# Antibody Fv design against SmbP

Target, the metal-binding protein SmbP from Nitrospirota: MRSYTLYILGISFSALLMAEGTQAGPLESTDHPHEESVSAVHEAEHEVDHAWEVYHRAALGGTVASPKLQAKIEEHLHQARTLITQAQEAADQGDTDQVERLVKQVRTHTIHAIEGSKESKQ

Starting Fv: VH: EVQLVESGGGLVQPGGSLRLSCAASGFTSSLGVVHWVRQAPGKGLEWIGEIFTVTGLTNVHEKFKDRFTISVDKAKNSAYLQMNSLRAEDTAVYYCTRDDWESDSFGALEVWGQGTLVTVSS VL: DIQLTQSPSSLSASVGDRVTITCRASESFYSNNYYNVQWYQQKPGKAPKLLIYATDKLQSGVPSRFSGSGSGTDFTLTISSLQPEDFATYYCQQFFNDLTFGQGTKLEIK

Modelled complex:
């Protein structure tokens, strides 16, 4: 289990579980690994949205350290969006191992984007 | 530009502990992301983990996370590798290396120290 | 997760030869633009030196006789005209979730 520990003021993955409209859908058997995969993709998607927000706030405030860093942050964020799409497809196919790998890669990109947005010359 | 110097290697008994240091000099910006890589005698390179030096967030390979901890002291421009419960197979040259935020590639290790030897033997 | 297997494990060549070293990933990288292979040179008693990043981009200060290529699971490092100072061990490296190195290729000069 590979993990990044992220300590941002008052933000945690569990506190950011915003329910999409809960709809009574067809239930085969309750498969705990499948439900965790869908939840993990949803949480990663929210992390990507938050990473974009952090970046946009830094960019609007003129505090991003350089144009090259700004471009690198945007590359991370765009790649994270692409990986979310793939993770959703893997979740739809029931491939829980691939979901875990893709979500971890999404988190790698979002962490780099957040760290880069907070980079200073000091 | 940035130079990295490892120190703290030496002879230690199995089960012992050792803290390696990675001192940075000659930089004009933050350390960026610092990685620890080791190489056992006659063997290849093995990644241990990374630290995002702006926030102190770490990512340690699952193989090591129970025994090894990475940290940073920004006031000293230094990163550290704390190694506990050492085993004979931990005998290696340990390198610190840096991923520059402004490089064109993610995970390209541009700057390396010369390494410090850790020998674990009874 | 992703293993890199280099081929050959060692080889001998003469000055002036064209040398090709391959690196095979255990599974395909999804996006070649973001999950690229790096190449390093390591001489005895020295730290590794970055040669190629992002699969095919030459690091500053590295001679143009070095080049990289590849996609999917197959990547190559080429030295177009081997020089005596190119005696070294070469490593490929990827970064998908964790950083992984190939096992190395030892290049000996005849």
């Amino acid at each position: 289990m590979r993990s990044y520990t992220l300590y941002i003021l008052g933000i945690s993955f569990s506190a950011l579980l915003m329910a999409e409209g809960t709809q009574a859908g067809p239930l085969e058997s309750t498969d705990h690994p499948h439900e965790e995969s869908v939840s993990a993709v949803h949480e990663a998607e929210h992390e990507v949205d938050h990473a974009w927000e952090v970046y946009h706030r830094a960019a609007l405030g003129g505090t991003v350290a350089s144009p090259k860093l700004q471009a690198k942050i945007e590359e991370h964020l765009h790649q994270a969006r692409t990986l979310i799409t793939q993770a959703q497809e893997a979740a739809d196919q029931g491939d829980t191992d691939q979901v875990e790998r893709l979500v971890k890669q999404v988190r790698t990109h979002t962490i780099h984007a957040i760290e880069g947005s907070k980079e200073s010359k000091q | 530009e940035v130079q990295l110097v490892e120190s703290g290697g030496g002879l230690v008994q199995p089960g012992g502990s050792l803290r390696l240091s990675c001192a940075a000099s000659g930089f004009t910006s933050s350390l960026g992301v610092v990685h620890w890589v080791r190489q056992a005698p006659g063997k290849g390179l093995e990644w241990i983990g990374e630290i995002f030096t702006v926030t102190g967030l770490t990512n340690v390979h699952e193989k090591f996370k129970d025994r090894f901890t990475i940290s940073v002291d920004k006031a000293k421009n230094s990163a550290y590798l704390q190694m506990n419960s050492l085993r004979a197979e931990d005998t290696a040259v340990y390198y610190c290396t840096r991923d520059d935020w402004e490089s064109d590639s993610f995970g390209a290790l541009e700057v390396w120290g010369q390494g410090t030897l850790v020998t674990v033997s009874s | 997760d992703i293993q890199l297997t280099q081929s050959p494990s060692s080889l001998s060549a003469s000055v002036g030869d064209r040398v090709t070293i391959t690196c095979r990933a255990s599974e395909s990288f999804y996006s070649n633009n973001y999950y690229n292979v790096q190449w390093y040179q390591q001489k005895p008693g020295k730290a590794p030196k970055l040669l190629i990043y992002a699969t095919d981009k030459l690091q500053s200060g590295v001679p143009s006789r070095f080049s990289g290529s590849g996609s999917g699971t197959d990547f190559t490092l080429t030295i177009s005209s081997l020089q005596p100072e190119d005696f070294a061990t070469y490593y490929c490296q990827q970064f998908f979730n964790d950083l992984t190195f190939g096992q190395g290729t030892k290049l000996e000069i005849k």

The site is largely helical. The heavy chain lies mainly over target residues Ile111 to Glu119 and reaches Ser66 to His76, while the light chain covers Glu75 to Gln86 and Arg101 to His112. Both also meet the target's N-terminus.

Binder residues carry H: or L: and are numbered sequentially along each chain; unprefixed residues belong to the target. Each variant is built on, and compared with, the best design so far, called the template. All structures and binding outcomes here come from prediction, not measurement.

## The light-chain loops and their heavy-chain neighbours

H:E102L + L:Y34H + L:F96G replaces a glutamate hydrogen-bonded to Ser66, a tyrosine against Glu75 and Gln79, and a phenylalanine against Gln105. Computed for this variant: far weaker binding. The model cannot place the Fv reliably. Losing a hydrogen bond and aromatic surface together may be too costly.

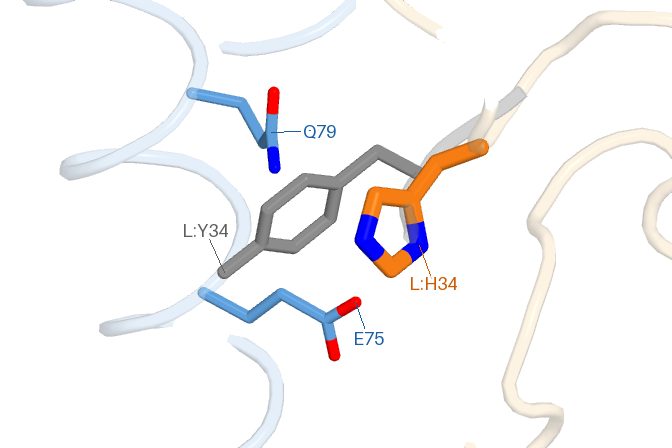
L:Y34H near Glu75 and Gln79, with the old side chain gray, the new one orange and target residues blue. In every panel, a dashed line is a polar contact in that particular model; only those that persist from model to model count as bonds in the text.

H:T55L + L:S31N changes a threonine that rests on and hydrogen-bonds to Glu115, and a serine grazing Gln79. Incorporating the pair is predicted to boost affinity, and it becomes the template. In a shifted pose, H:Leu55 lies against Ile114 and Glu115, and backbone hydrogen bonds link H:Thr53, H:Val54 and H:Leu55 to Glu115. L:Asn31 only brushes Thr82 and Gln86, and L:Tyr34 leaves Glu75. Leucine's added hydrophobic contact is the likelier cause, though it is not tested alone.

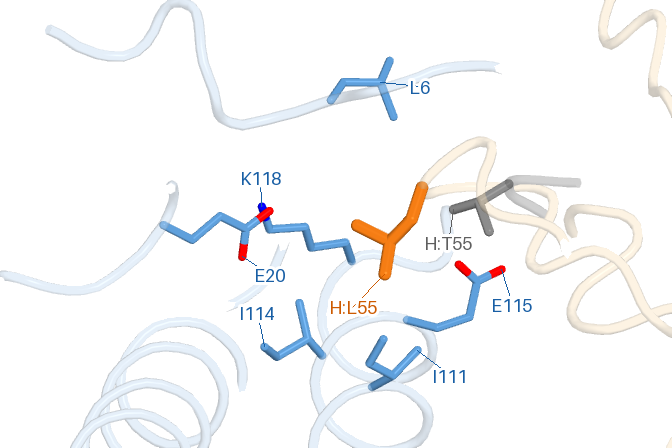
H:T55L with Ile111, Ile114, Glu115 and Lys118.

H:S30D + L:Y34R alters a serine hydrogen-bonded to Glu119 and the tyrosine on Gln79. The predicted outcome, with the template as the point of comparison, is a large loss. No dependable pose emerges. Aspartate may be repelled by Glu119, and arginine, like histidine earlier, may substitute poorly for the tyrosine ring.

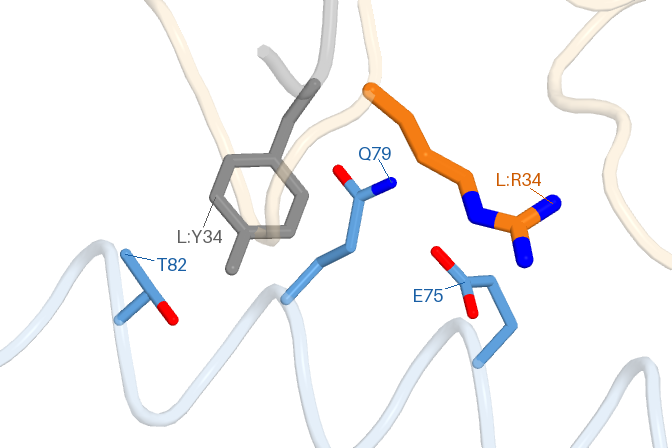
L:Y34R with Glu75, Gln79 and Thr82.

H:D99L + L:F96Y exchanges an aspartate salt-bridged to Lys72 and the phenylalanine on Gln105. Computed for this pair: essentially unaltered binding, so the template stays. H:Leu99 just reaches His112, while L:Tyr96 keeps the Gln105 contact and adds a hydrogen bond. The pose shifts, separating H:Arg98 from Glu119, L:Phe29 from Gln105 and L:Tyr30 from Leu102. Gains and losses may cancel.

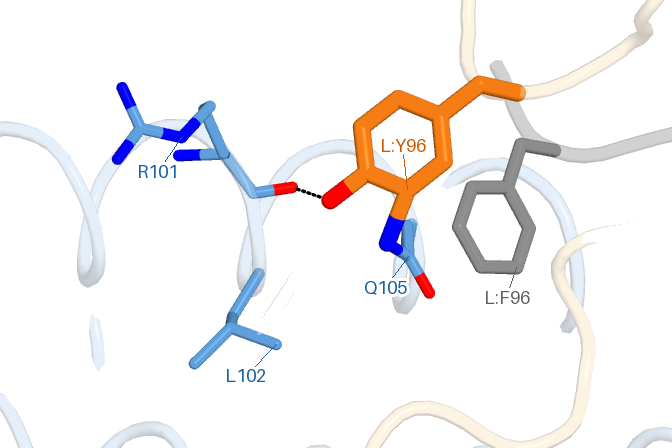
L:F96Y with Arg101, Leu102 and Gln105.

## CDR-H2 and the CDR1 loops

H:F52L + H:L55W changes the ring covering Ile111, His112 and Glu115, and the leucine on Ile114 and Glu115. Incorporating both is expected to reduce affinity sharply. The complex cannot be modelled with confidence. Leucine may underfill the ring's place, tryptophan may crowd the helix, or both.

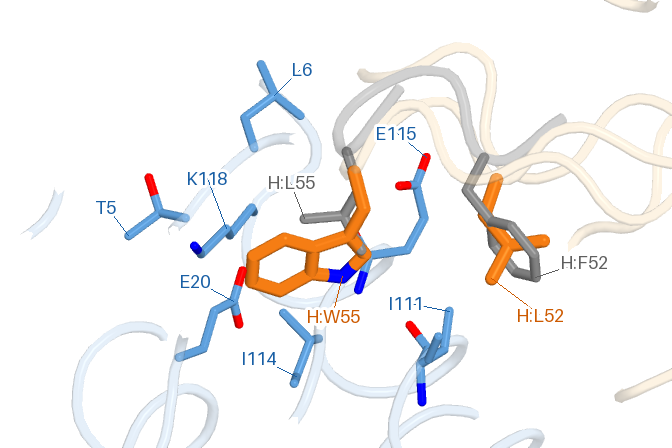
H:L55W and H:F52L laid onto the template's pose, with Ile111, Ile114, Glu115 and Lys118.

H:T28V + H:L55Y + L:N97K replaces a threonine skimming Gln122, the same leucine, and an asparagine that contacts Lys104 and hydrogen-bonds to the Gln105 backbone. Against the template, the predicted outcome is a large loss. Placement is again uncertain. An aromatic may be too bulky in place of H:Leu55, and the new lysine could be repelled by Lys104.

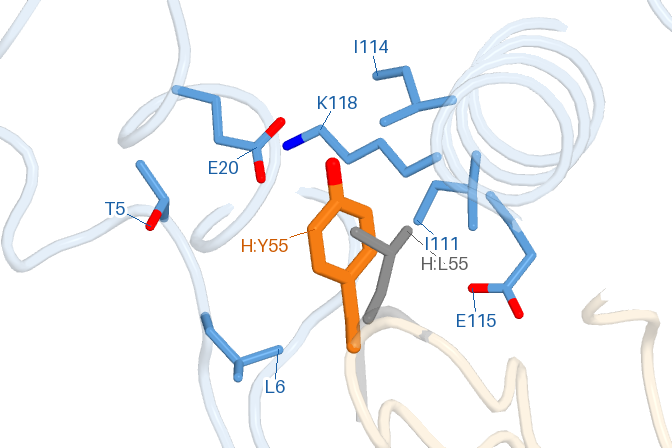
H:L55Y laid onto the template's pose, with Ile111, Ile114, Glu115 and Lys118.

H:G32Y + H:T53D + L:Y30W involves a glycine at the fringe of Glu115 and Glu119, a threonine with a backbone hydrogen bond to Glu115, and a tyrosine that touches Gln86, Gln98 and Leu102 and hydrogen-bonds to Gln98. Computed for these mutations: much weaker binding. H:Tyr32 meets Glu115 and H:Asp53 keeps the backbone bond, but L:Trp30 has no lasting contact. The pose moves, detaching H:Arg98 from Glu119, and L:Phe29 and L:Asn97 from Gln105. The weakened light-chain grip and the extra acid near Glu115 are both plausible causes.

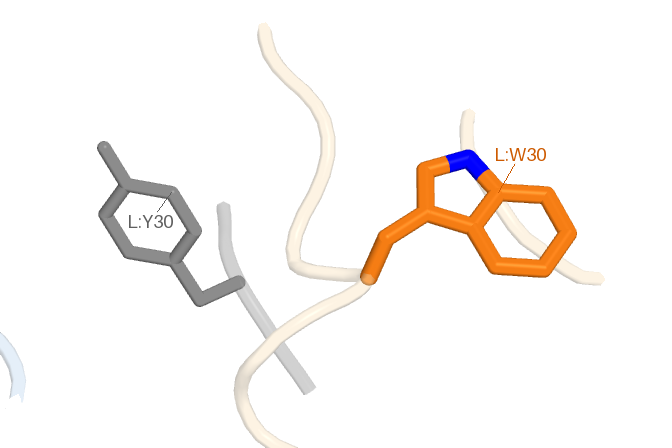
L:Y30W, with the old binder laid onto the new pose and no target residue close enough to draw.

H:E50L + L:F29R replaces a glutamate lightly touching His112 and a phenylalanine against Arg101, Leu102 and Gln105. Incorporating them is predicted to reduce affinity. H:Leu50 makes no persistent contact, and L:Arg29 sits near Arg101, where like charges probably repel. As the pose shifts, H:Ser103 gains Lys72 and H:Phe106 trades Glu75 for His112, but H:Arg98 loses Glu119 and L:Tyr30 loses its packing with Gln98.

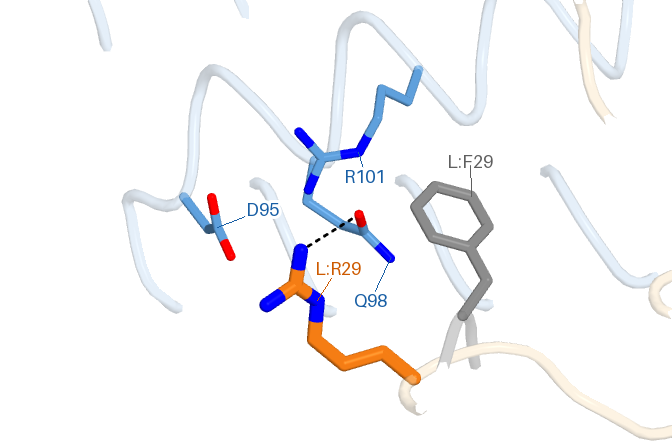
L:F29R, with the old binder laid onto the new pose, near Asp95, Gln98 and Arg101.

H:G56L adds a side chain where glycine has no stable target contact. Relative to the template, the predicted outcome is a wash, and the mutation is not kept. Leucine finds no partner either, which probably explains the indifference, although L:Tyr30 loses its packing with Gln98.

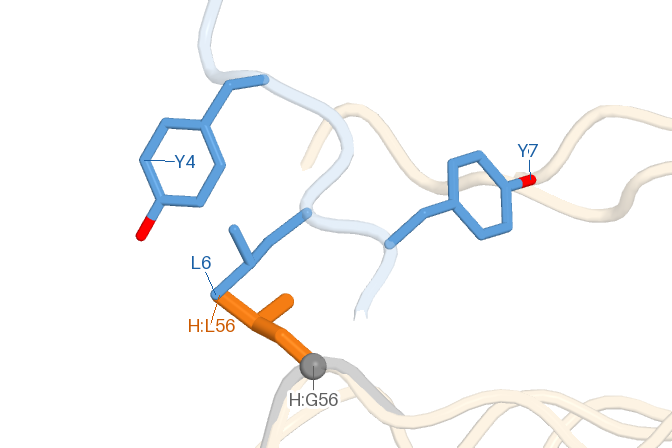
H:G56L with Tyr4, Leu6 and Tyr7.

## The surface around His112

H:E50V alone changes the glutamate at the edge of His112. Computed for this mutation: far weaker binding. No reliable pose is found, which so marginal a contact does not explain. Since the leucine variant also scores worse, glutamate may help support the surrounding loops.

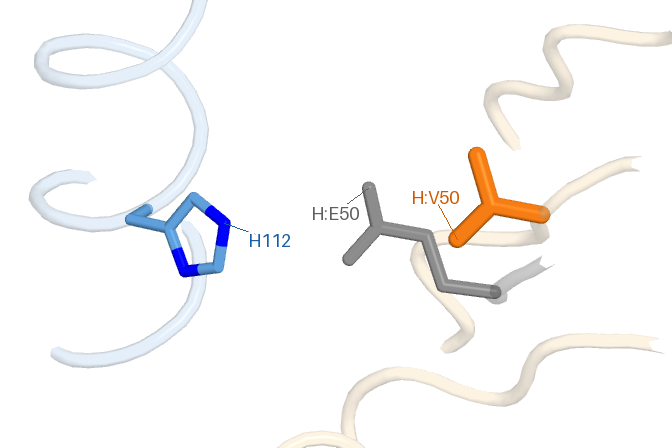
H:E50V beside His112.

H:V33L + H:G56I changes a valine nestled against His112 and Glu115, and the non-contacting glycine. Incorporating the pair is expected to lower affinity. H:Leu33 only grazes His112, H:Ile56 stays clear of the target, and the salt bridge from H:Arg98 to Glu119 disappears. Because leucine is tolerated in place of H:Gly56, a poorer fit at H:Leu33 is the likelier cause.

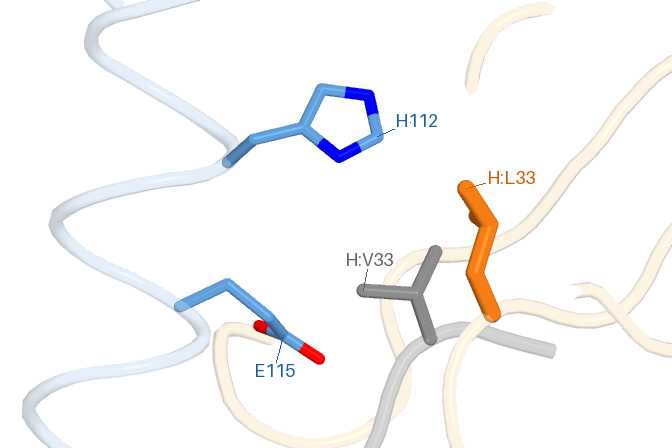
H:V33L with His112 and Glu115.

H:F52V + L:F29T + L:F95Y replaces phenylalanines that lie, respectively, over Ile111, His112 and Glu115; over Arg101, Leu102 and Gln105; and over Thr108 and His112. With the template as reference, the predicted outcome is a large loss. The model settles on no trustworthy arrangement. Both H:Phe52 and L:Phe29 have also been replaced in earlier weaker variants, suggesting that their rings matter, though neither is tested alone.

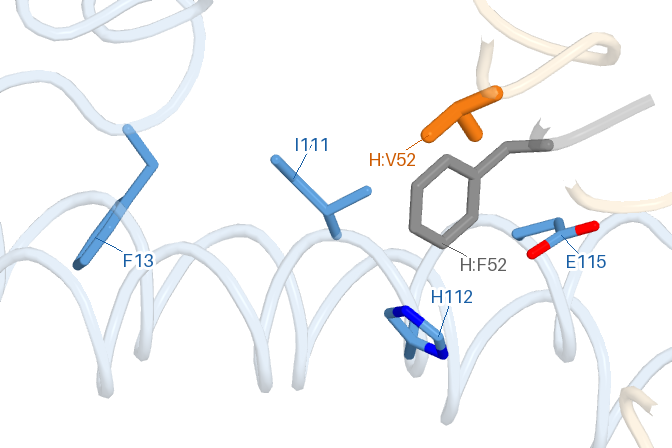
H:F52V with Phe13, Ile111, His112 and Glu115.

## CDR-H3 and CDR-L3

H:D99F + L:F95N + L:F96S replaces the aspartate paired with Lys72, the ring on Thr108 and His112, and the ring on Gln105. Computed for this combination: tighter binding, making it the new template. H:Phe99 now lies against His112. In the shifted pose, L:Asn95 and the L:Ser96 backbone hydrogen-bond to Arg2, H:Glu50 forms a salt bridge with it, and H:Phe52 meets Tyr4. Meanwhile H:Arg98 loses Glu119, L:Phe29 loses Gln105 and L:Asn97 loses Lys104. The new ring may take over His112 from the light chain, reaching it better than H:Leu99 did, but the individual contributions are unresolved.

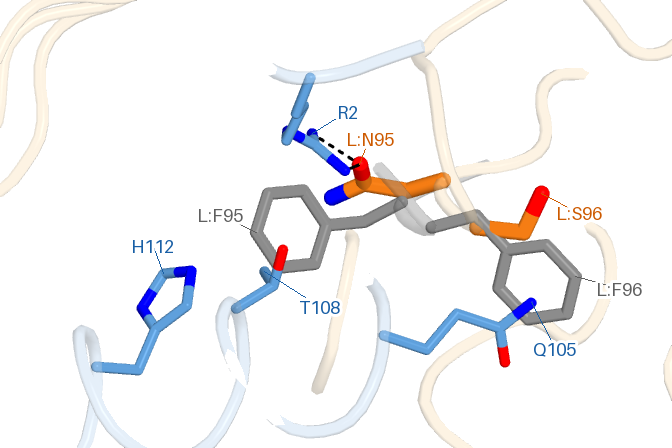
L:F95N and L:F96S with Arg2, Gln105, Thr108 and His112.

H:W101L shrinks a tryptophan that, in this template, rests on Leu69. Incorporating it is predicted to boost affinity, and it is carried forward. H:Leu101 sits against Glu115, and the pose adjusts so that H:Glu102 meets Leu69, H:Asp104 forms a salt bridge with Lys72, and H:Ser30 presses on Glu119. H:Glu50 releases Arg2, and H:Phe52 releases Tyr4. The smaller side chain probably lets CDR-H3 settle more closely against the helices.

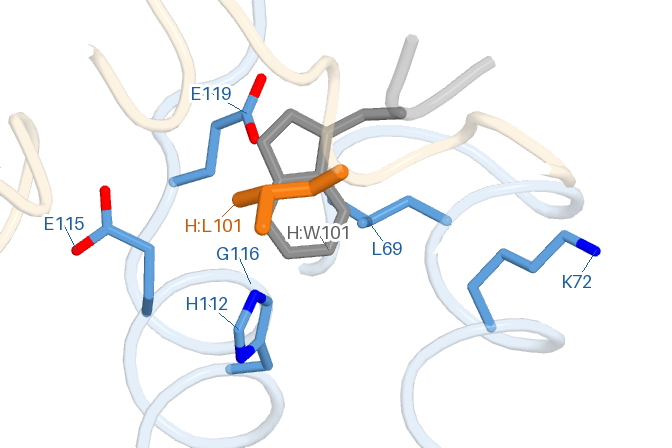
H:W101L with Leu69, Lys72, His112, Glu115, Gly116 and Glu119.

## The complete interface

The best design carries H:T55L + H:D99F + H:W101L + L:S31N + L:F95N + L:F96S. It is predicted to bind far better than the starting Fv, with a confidently modelled interface.

Final Fv: VH: EVQLVESGGGLVQPGGSLRLSCAASGFTSSLGVVHWVRQAPGKGLEWIGEIFTVLGLTNVHEKFKDRFTISVDKAKNSAYLQMNSLRAEDTAVYYCTRFDLESDSFGALEVWGQGTLVTVSS VL: DIQLTQSPSSLSASVGDRVTITCRASESFYNNNYYNVQWYQQKPGKAPKLLIYATDKLQSGVPSRFSGSGSGTDFTLTISSLQPEDFATYYCQQNSNDLTFGQGTKLEIK

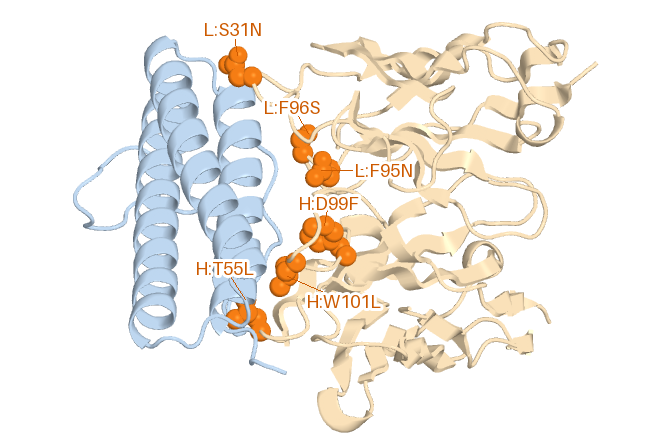
The whole final complex, with the target pale blue, the binder pale orange and side chains that differ from the start as orange spheres.

## What SmbP wants from a binder

The predictions favor hydrophobic cover along the helix from Thr108 to Glu115. Aromatic H:Phe52, H:Phe99 and H:Phe106 surround His112, while medium aliphatic side chains at H:Val54, H:Leu55 and H:Leu101 lie against Glu115, which also hydrogen-bonds to the CDR-H2 backbone. H:Leu55 and H:Leu57 cover Ile114 and Ile111, respectively.

Around this core, they favor matched polar partners: H:Ser30 with Glu119, H:Glu102 with Ser66, H:Asp104 with Lys72 and L:Glu27 with Arg101. L:Tyr30 and L:Tyr35 supply rings at Gln98 and His109, and small polar L:Ser96 and L:Asn97 meet Gln105 and Lys104. Contacts with the target's N-terminus come and go and appear dispensable.

The clearest change to avoid is a hydrophobic replacement for H:Glu50. Variants with combined mutations also argue, less directly, against shrinking H:Phe52, enlarging H:Val33, putting an aromatic in place of H:Leu55, or replacing L:Phe29, L:Tyr30 or L:Tyr34. They likewise disfavor acids near Glu115 and Glu119, and bases near Arg101 and Lys104.